The target was AAEL006456-PA, from Aedini, possibly just one domain of it: MIVNSIDQTNWTEALEQCESHGMQLAVIDSAEKQETIAQMICSSTVFNERWMDVWIGANDIAEEGQFTWQATGENVTYTNWKPGQPNNYGGKEDCVHIQYTANVDFQWNDDQCSKKKYFICEKYCR

The starting binder was an antibody Fv, numbered sequentially along each chain: VH: QVQLVQSGAEVKKPGASVKVSCKASGYTISFSLIHWVRQAPGQRPEWMGWIFILNGDTKYSQKFQDRVNLTRDTSASTVFMELINLRFEDTAIYYCIRGSEEFPWGQGTLVTVSS VL: EIVLTQSPLSLPVTLGQPASISCRSSQDLLFKGTYSSLNWFQQRPGQSPRRLIYKASDRASGVPDRFSGSGSGTDFTLRISRVEAEDIGVYYCMQSRDSQHTFGQGTRLEIK

This is the structural model for those sequences.
């Protein structure tokens, strides 16, 4: 089960909201999963055709430049980065979100974890 | 398995402060959120706040926000809950809780406020 | 704030028989149009509490299927279809609809 948020929060608050409801921030470990998540974002009641930022469950907080999935602790291997991303411009504690704009088609970007964005939860993988 | 091991019982006077530790151990060394809850005798549990060990982000209950401070030591996988200006009604068992599907609680730390 | 009221507060039971615990919320617990933000925790004697149920009816990993949750809106029930000795303890409901989480008073389940 995959659930879109209708509020914007920082990344850590998004994690808490997923966990308190028996879920995790989304893990995107395949192209198939990426497409599923993109379709779910399109179906959101708050989807904005001009600009949509959605937190997912990856970050490099523990070690700059080494992105891991929060839910599993595993290194990120499948990626869908925007061209030129990730970059180290913001320093440590970058979190990963999916972006949709006129020029970005559900590609990944890193941003400061303190920024407020929508987020997407999924049921724990077992 | 995940185990949360808390520091031992404390006896404090009114007006003092207390600092309770909670160490996460076991194979789920996730940098999950740690919640704090207390339960006074004969009363329902009360949620106090949470902290994310990895970066120190916190959220506090409106009731406790002026008296509670949550901190962490990332290298030791340990969080701390400090409650200041203790009153008799702060006598309770204080629990840390790890965010997960099972939401396991620590063993609890009895804090007794007496004169 | 959201007040949760459990009943009964003490529930003596016979082994092998069903048990039901009620949790009533002062406000609708529907989370953003999706599901009910109601959790059940179990504390066995001498042990730490753990979550049994989330989203009103979903069992956490490893929870036996004799435990079930039901309800929506403001009225929720935890059921144990056949009480076993290890089910003895205190049960709490908790709401997670907003960040200011609140708990019920607890229900003590014990053998008659």
């Amino acid at each position: 089960m995959i659930v879109n948020s209708i509020d914007q929060t920082n990344w850590t608050e998004a994690l808490e909201q997923c966990e308190s409801h028996g879920m995790q921030l989304a893990v995107i470990d395949s192209a198939e999963k990426q497409e599923t998540i993109a379709q779910m974002i399109c179906s959101s009641t708050v989807f904005n055709e001009r600009w949509m930022d959605v937190w997912i469950g990856a970050n490099d907080i523990a070690e700059e430049g080494q992105f891991t999935w929060q839910a599993t602790g595993e290194n990120v291997t499948y990626t869908n980065w925007k061209p030129g991303q990730p970059n180290n411009y913001g320093g440590k504690e970058d979190c990963v979100h999916i972006q949709y704009t006129a020029n970005v088609d559900f590609q990944w970007n890193d941003d400061q974890c303190s920024k407020k964005k929508y987020f997407i939860c999924e049921k724990y993988c077992r | 398995q995940v185990q949360l091991v808390q520091s031992g019982a404390e006896v404090k006077k009114p007006g003092a402060s207390v600092k309770v530790s909670c160490k996460a151990s076991g194979y789920t060394i996730s940098f999950s959120l740690i919640h704090w809850v207390r339960q006074a005798p004969g009363q329902r549990p009360e949620w106090m706040g949470w902290i994310f060990i990895l970066n120190g982000d916190t959220k506090y209950s409106q009731k406790f926000q002026d008296r509670v401070n949550l901190t962490r030591d990332t290298s030791a996988s340990t969080v701390f809950m400090e409650l200041i200006n203790l009153r008799f009604e702060d006598t309770a068992i204080y629990y840390c809780i790890r965010g997960s599907e099972e939401f396991p609680w620590g063993q609890g730390t009895l804090v007794t406020v007496s004169s | 704030e959201i007040v949760l009221t459990q009943s009964p507060l003490s529930l003596p039971v016979t082994l092998g028989q069903p048990a039901s615990i009620s949790c009533r919320s002062s406000q609708d617990l529907l989370f953003k149009g999706t599901y009910s933000s109601l959790n059940w925790f179990q504390q066995r004697p001498g042990q730490s509490p753990r979550r049994l149920i989330y989203k009103a009816s979903d069992r956490a990993s490893g929870v036996p299927d004799r435990f079930s949750g039901s309800g929506s809106g403001t009225d929720f029930t935890l059921r144990i279809s056949r009480v076993e000795a290890e089910d003895i303890g205190v049960y709490y409901c908790m709401q997670s609809r907003d960040s200011q989480h609140t708990f019920g008073q607890g229900t003590r389940l014990e053998i008659k």

All structures and changes in binding came from prediction, not measurement.

The first mutant was heavy L33W + light S61Y. Heavy Leu33 lay against the target's helical residues Leu15 and Glu16, while light Ser61 only grazed target Arg126. The calculation strongly disfavored the pair and gave no reliable complex. An indole may have been too bulky beside the helix, although the tyrosine could also have contributed.

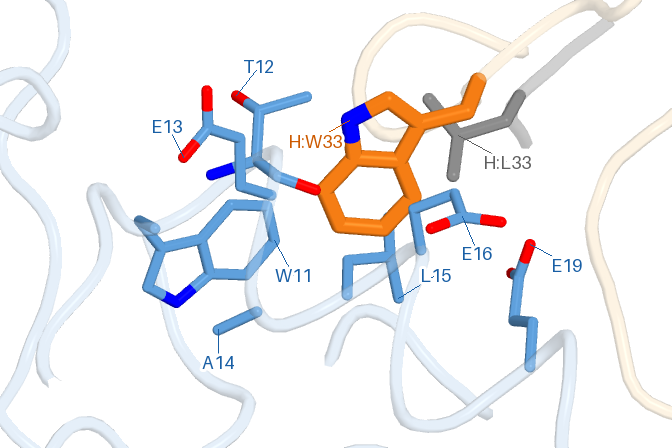
Heavy L33W overlaid on the parent's pose near target Leu15 and Glu16, with the old side chain gray, the new one orange and target residues blue. In every panel, a dashed line is a polar contact in that particular model; a bond that most other predictions lack is treated as absent in the text.

In heavy F31Y + light H101M, the phenylalanine had hydrogen-bonded through its backbone to target Gln70, and the histidine to target Glu16. Predicted binding was greatly reduced, and the antibody could not be placed with confidence. Methionine cannot replace histidine as a donor to a carboxylate, which offered one possible explanation.

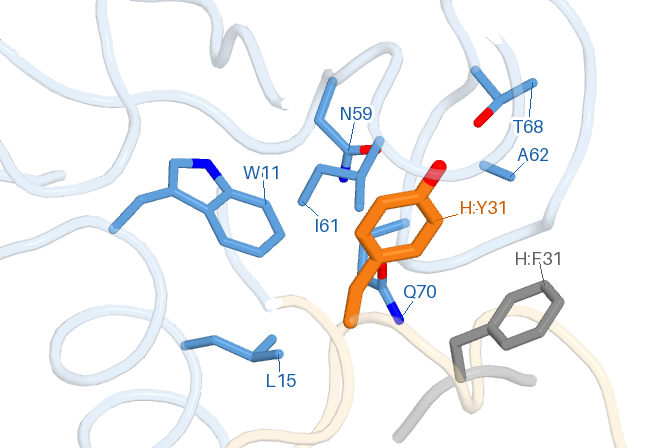
Heavy F31Y overlaid on the parent's pose near target Ile61, Ala62 and Gln70.

Heavy F31L + light S37F altered the same neighbor of Gln70, along with a CDR-L1 serine that hydrogen-bonded to target His21. This mutant was predicted to bind more tightly and became the parent. Leu31 kept the backbone bond, and Phe37 rested against His21. Light Phe31 and Tyr35 left that histidine, the former now meeting target Ile6, and heavy Phe103 lost a contact with target Ser20 that later reappeared. An aromatic ring plausibly covered the imidazole better than serine had, but neither change was tested alone.

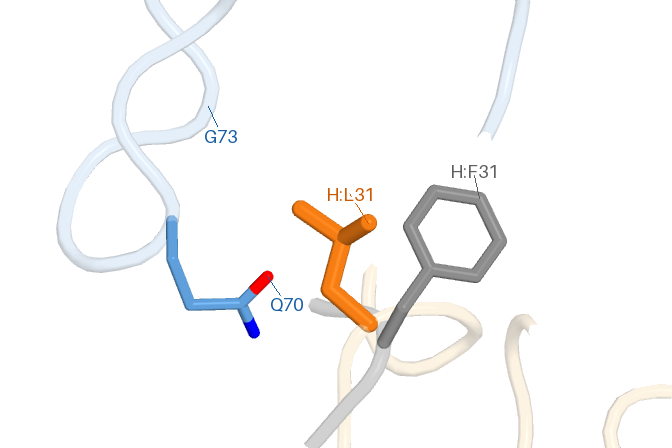
Heavy F31L beside target Gln70 and Gly73.

Heavy G99R put a long side chain on a CDR-H3 glycine that had just brushed target Glu19. It was computed to be highly unfavorable, leaving no dependable pose. Despite the nearby negative charge, there was probably too little room for arginine, or the loop needed glycine's backbone freedom.

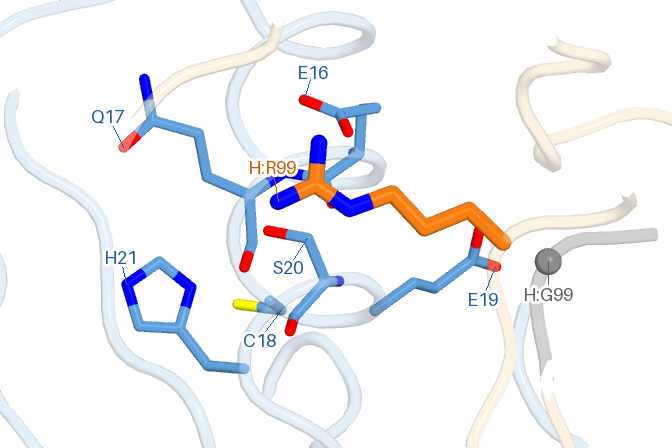
Heavy G99R overlaid on the parent's pose near target Glu16, Glu19 and Ser20.

The next mutant was heavy F52T + S100W. Phe52, in CDR-H2, sat against target Trp11, Thr12, Leu15 and Gln70, whereas Ser100 was only marginally in contact with Glu19 and Tyr124. Much weaker binding was predicted, with no well-defined complex. Threonine was probably too small to cover that largely nonpolar patch, and tryptophan may have crowded CDR-H3.

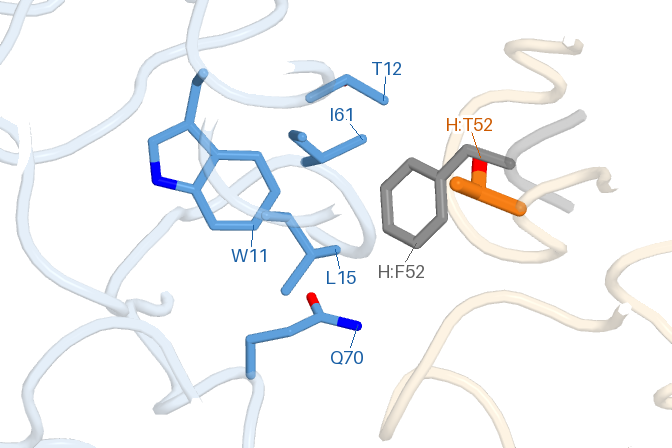
Heavy F52T beside target Trp11, Thr12, Leu15 and Gln70.

Heavy L33F changed only the leucine lying on target Leu15 and Glu16. The calculation disfavored it heavily and again settled on no convincing pose. Since hydrophobic character was retained, shape was the likely problem: as with tryptophan, a rigid ring seemed not to fit where leucine had.

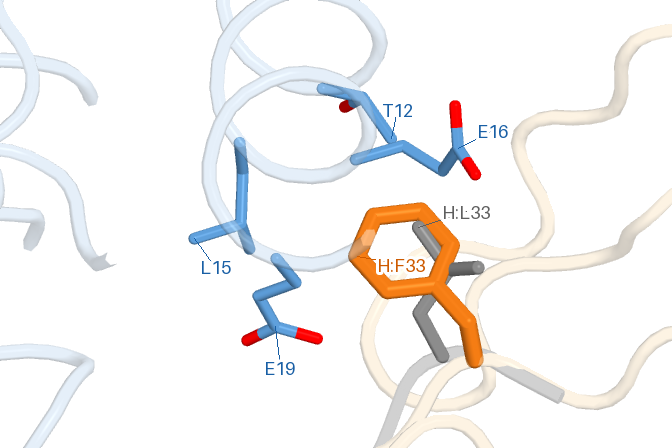
Heavy L33F beside target Leu15 and Glu16.

Light T34G removed a CDR-L1 side chain that had no persistent contact with the target. Predicted binding was improved, and the change was carried into the parent. Gly34 made no lasting contact either, and a salt bridge from heavy Glu101 to target Arg126 disappeared. The contacts did not explain the gain, though glycine may have eased the conformation of the loop.

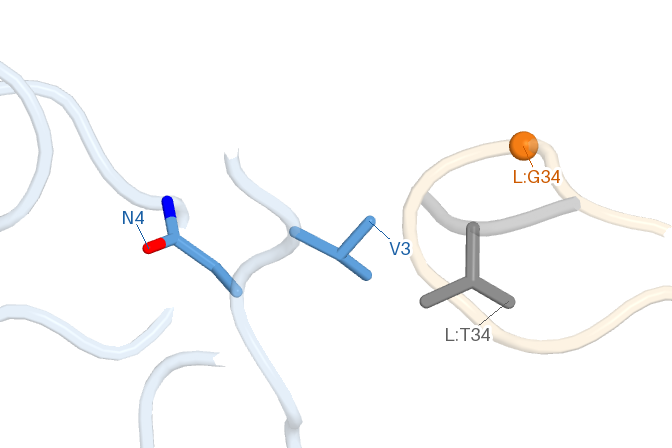
Light T34G near target Val3 and Asn4.

Heavy F52L + S100P returned to the ring on the target's Trp11 patch and the serine at the edge of Glu19 and Tyr124. The pair was computed to be unfavorable. Leu52 still reached Thr12 and Leu15, but not Trp11 or Gln70. Pro100 leaned on Glu19, and heavy Asn55 gained a hydrogen bond to Thr12. Meanwhile, light Arg51 lost its hydrogen bonds to the backbone of target Glu19 and Ser20, and light Phe31 left Ile6. Reduced nonpolar coverage and these light-chain losses apparently outweighed the new contacts.

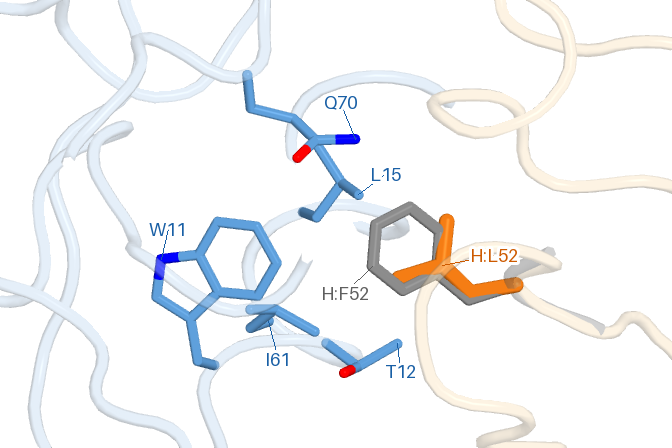
Heavy F52L beside target Trp11, Thr12, Leu15 and Gln70.

Heavy F103L + light Y35D replaced aromatic residues that touched target Ser20 and target Met1 and Val3, respectively. The mutant was predicted to bind far more weakly. Neither replacement stayed in contact with the target, and light Phe31 again left Ile6. Leucine may have lacked the reach of phenylalanine, and a short, charged aspartate was a poor chemical match for the target's hydrophobic N-terminus.

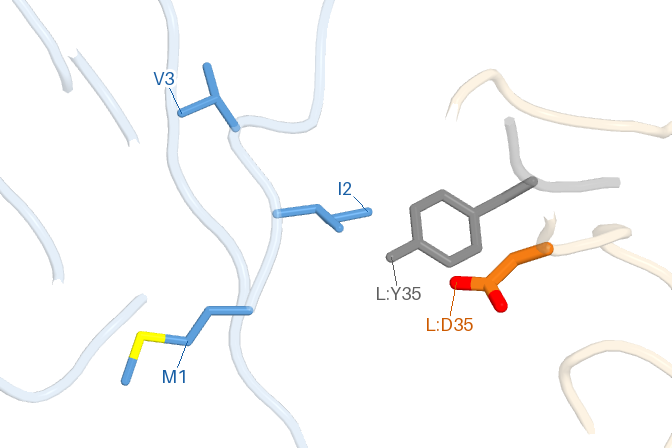
Light Y35D near target Met1, Ile2 and Val3.

Both changes in heavy F52D + D57S lay in CDR-H2, where Phe52 covered target Trp11, Thr12, Leu15 and Gln70, and Asp57 touched and hydrogen-bonded to Thr12. Predicted binding fell sharply, and no trustworthy pose remained. Burying a carboxylate against a nonpolar surface would be costly, and serine may have been too short to preserve the bond to Thr12.

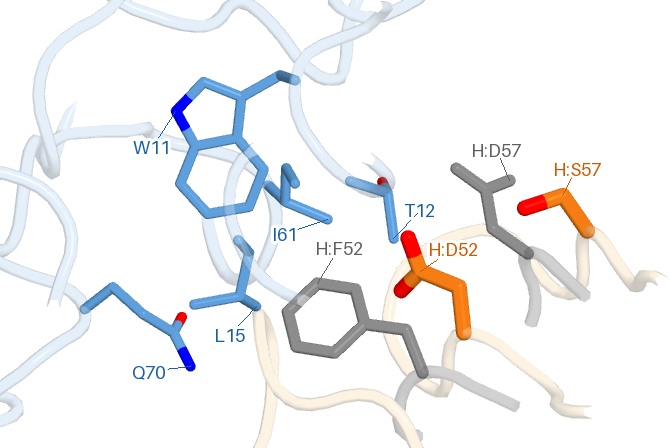
Heavy F52D + D57S overlaid on the parent's pose near target Trp11, Thr12 and Leu15.

Heavy S100V + light Y54E involved the serine that skirted target Glu19 and Tyr124, and a framework tyrosine lying over target His21 and Gly22. The calculation disfavored this combination. Val100 had no stable contact. Glu54 formed a salt bridge with target Lys123, but light Lys55 also came close to that positive charge. Light Arg51 lost its bond to the Glu19 backbone, and light Phe31 its contact with Ile6. The ion pair seemingly could not make up for the lost packing and the repulsion.

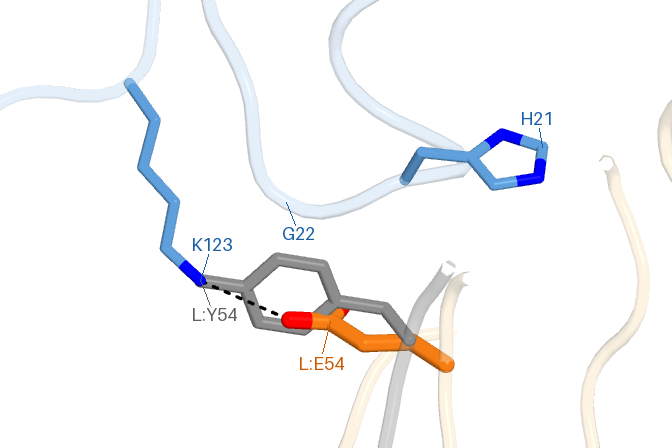
Light Y54E near target His21, Gly22 and Lys123.

Heavy S100T + F103N changed CDR-H3 at its faint contact with target Glu19 and Tyr124 and at the ring against Ser20. A large reduction in binding was predicted. Thr100 remained at the fringe of Glu19, and Asn103 made no lasting contact. Light Arg51 released the target backbone, and light Ser96 no longer packed against Ser20. Together with the earlier leucine, this suggested that Phe103 helped to seat the antibody around Ser20, although it was never changed alone.

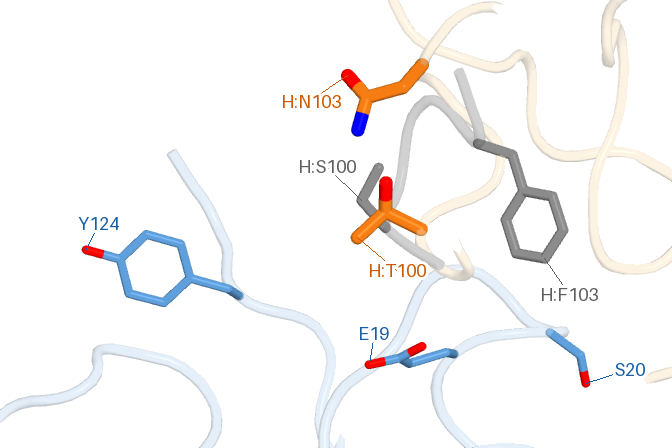
Heavy S100T + F103N near target Glu19, Ser20 and Tyr124.

In light N39R + H101N, the original asparagine had scarcely reached target Ser20, and the histidine had hydrogen-bonded to Glu16. The result was computed to be very unfavorable. Arg39 contacted Ser20 and bonded to the backbone of Glu19 and Ser20, but light Arg51 lost those same bonds. Asn101 only grazed Glu16, and light Phe31 left Ile6, though light Lys55 gained contact with His21. The new arginine thus appeared merely to displace an existing donor while the bond to Glu16 was given up.

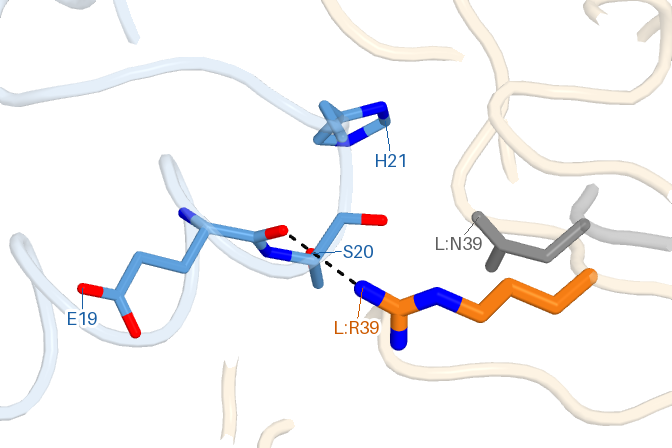
Light N39R beside target Glu19, Ser20 and His21.

Heavy T28A shortened a CDR-H1 residue with no regular target contact. Predicted binding was essentially unchanged, and the parent was retained. Ala28 also stayed clear of the target. Heavy Leu31 gained packing against Gln70 and the salt bridge from heavy Glu101 to Arg126 returned, so these contacts seemed to matter little.

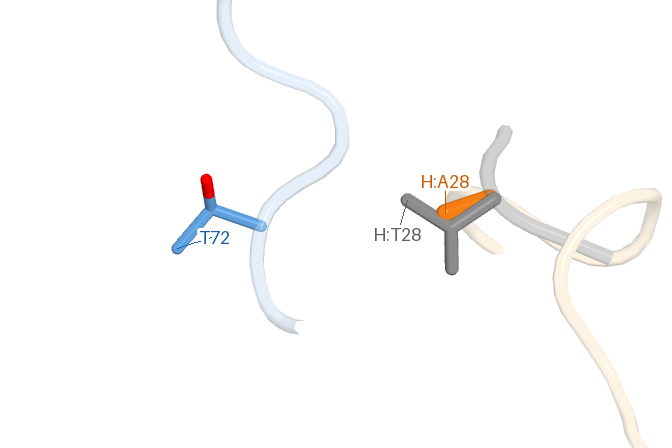
Heavy T28A near target Thr72.

Heavy L31M + L33A changed the leucine whose backbone bonded to target Gln70 and the one resting on Leu15 and Glu16. The calculation went strongly against the mutant, whose placement became uncertain. Methionine could in principle keep a backbone bond, whereas alanine would probably leave a gap against the helix. With the aromatic replacements, this pointed to a narrow size preference at heavy position 33.

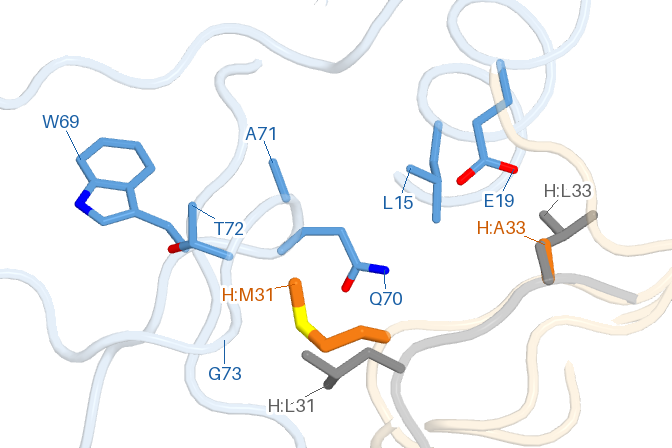
Heavy L31M + L33A overlaid on the parent's pose near target Leu15, Glu19 and Gln70.

Light Y54I exchanged the tyrosine over target His21 and Gly22 for a branched aliphatic residue. This mutant was predicted to bind more weakly. Ile54 made no sustained contact, light Arg51 lost its bonds to the Glu19 and Ser20 backbone, and light Lys55 approached target Lys123. The resemblance to the glutamate mutant suggested that the flat ring both covered the target and helped to position its neighbors.

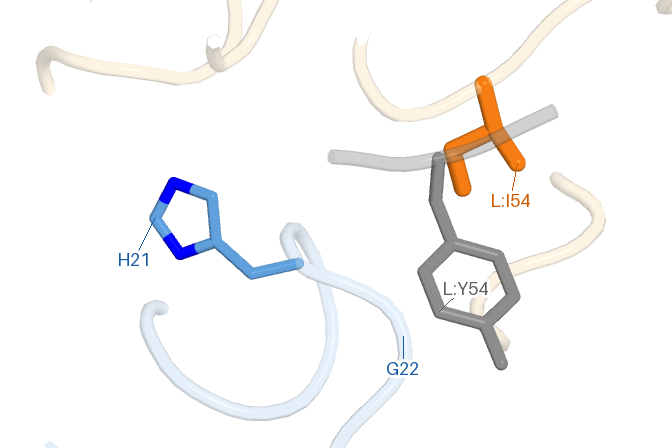
Light Y54I near target His21 and Gly22.

The best design carried heavy F31L + light T34G + light S37F. Its complex was modelled with confidence, and its predicted binding was greatly improved over the start: VH: QVQLVQSGAEVKKPGASVKVSCKASGYTISLSLIHWVRQAPGQRPEWMGWIFILNGDTKYSQKFQDRVNLTRDTSASTVFMELINLRFEDTAIYYCIRGSEEFPWGQGTLVTVSS VL: EIVLTQSPLSLPVTLGQPASISCRSSQDLLFKGGYSFLNWFQQRPGQSPRRLIYKASDRASGVPDRFSGSGSGTDFTLRISRVEAEDIGVYYCMQSRDSQHTFGQGTRLEIK

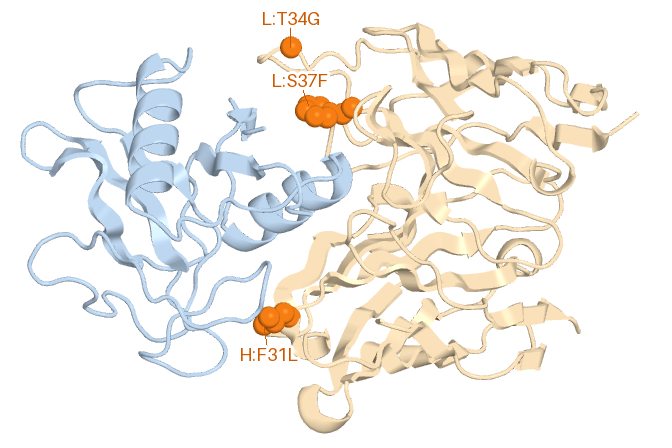
The final complex, with the target pale blue, the binder pale orange and the side chains that differ from the start as orange spheres.

The predictions favored a binder that closely followed the target's helix from Trp11 to His21. On the heavy chain, that meant a leucine-sized residue at 33 against Leu15 and Glu16, an aromatic ring at 52 over Trp11, Thr12 and Leu15, phenylalanine at 103 beside Ser20, and glycine rather than arginine at 99. Heavy Trp50 added packing along the helix, and heavy Leu54 covered target Ile61 and Ala62. On the light chain, the calculations preferred rings at 37 and 54 around His21, tyrosine at 35 on Met1 and Val3, and glycine at 34.

The favored design also paired heavy Asp57 with target Thr12, heavy Lys59 with Glu13, light His101 with Glu16, and light Arg51 and Ser96 with the backbone near the helix end. Apart from heavy 33 and 99 and light 34 and 54, these preferences rested on paired changes or on the modelled contacts alone. The predictions argued against adding bulk beside the helix, replacing contacting rings with smaller or charged groups, and gaining a new polar contact at the expense of those already made by light Arg51.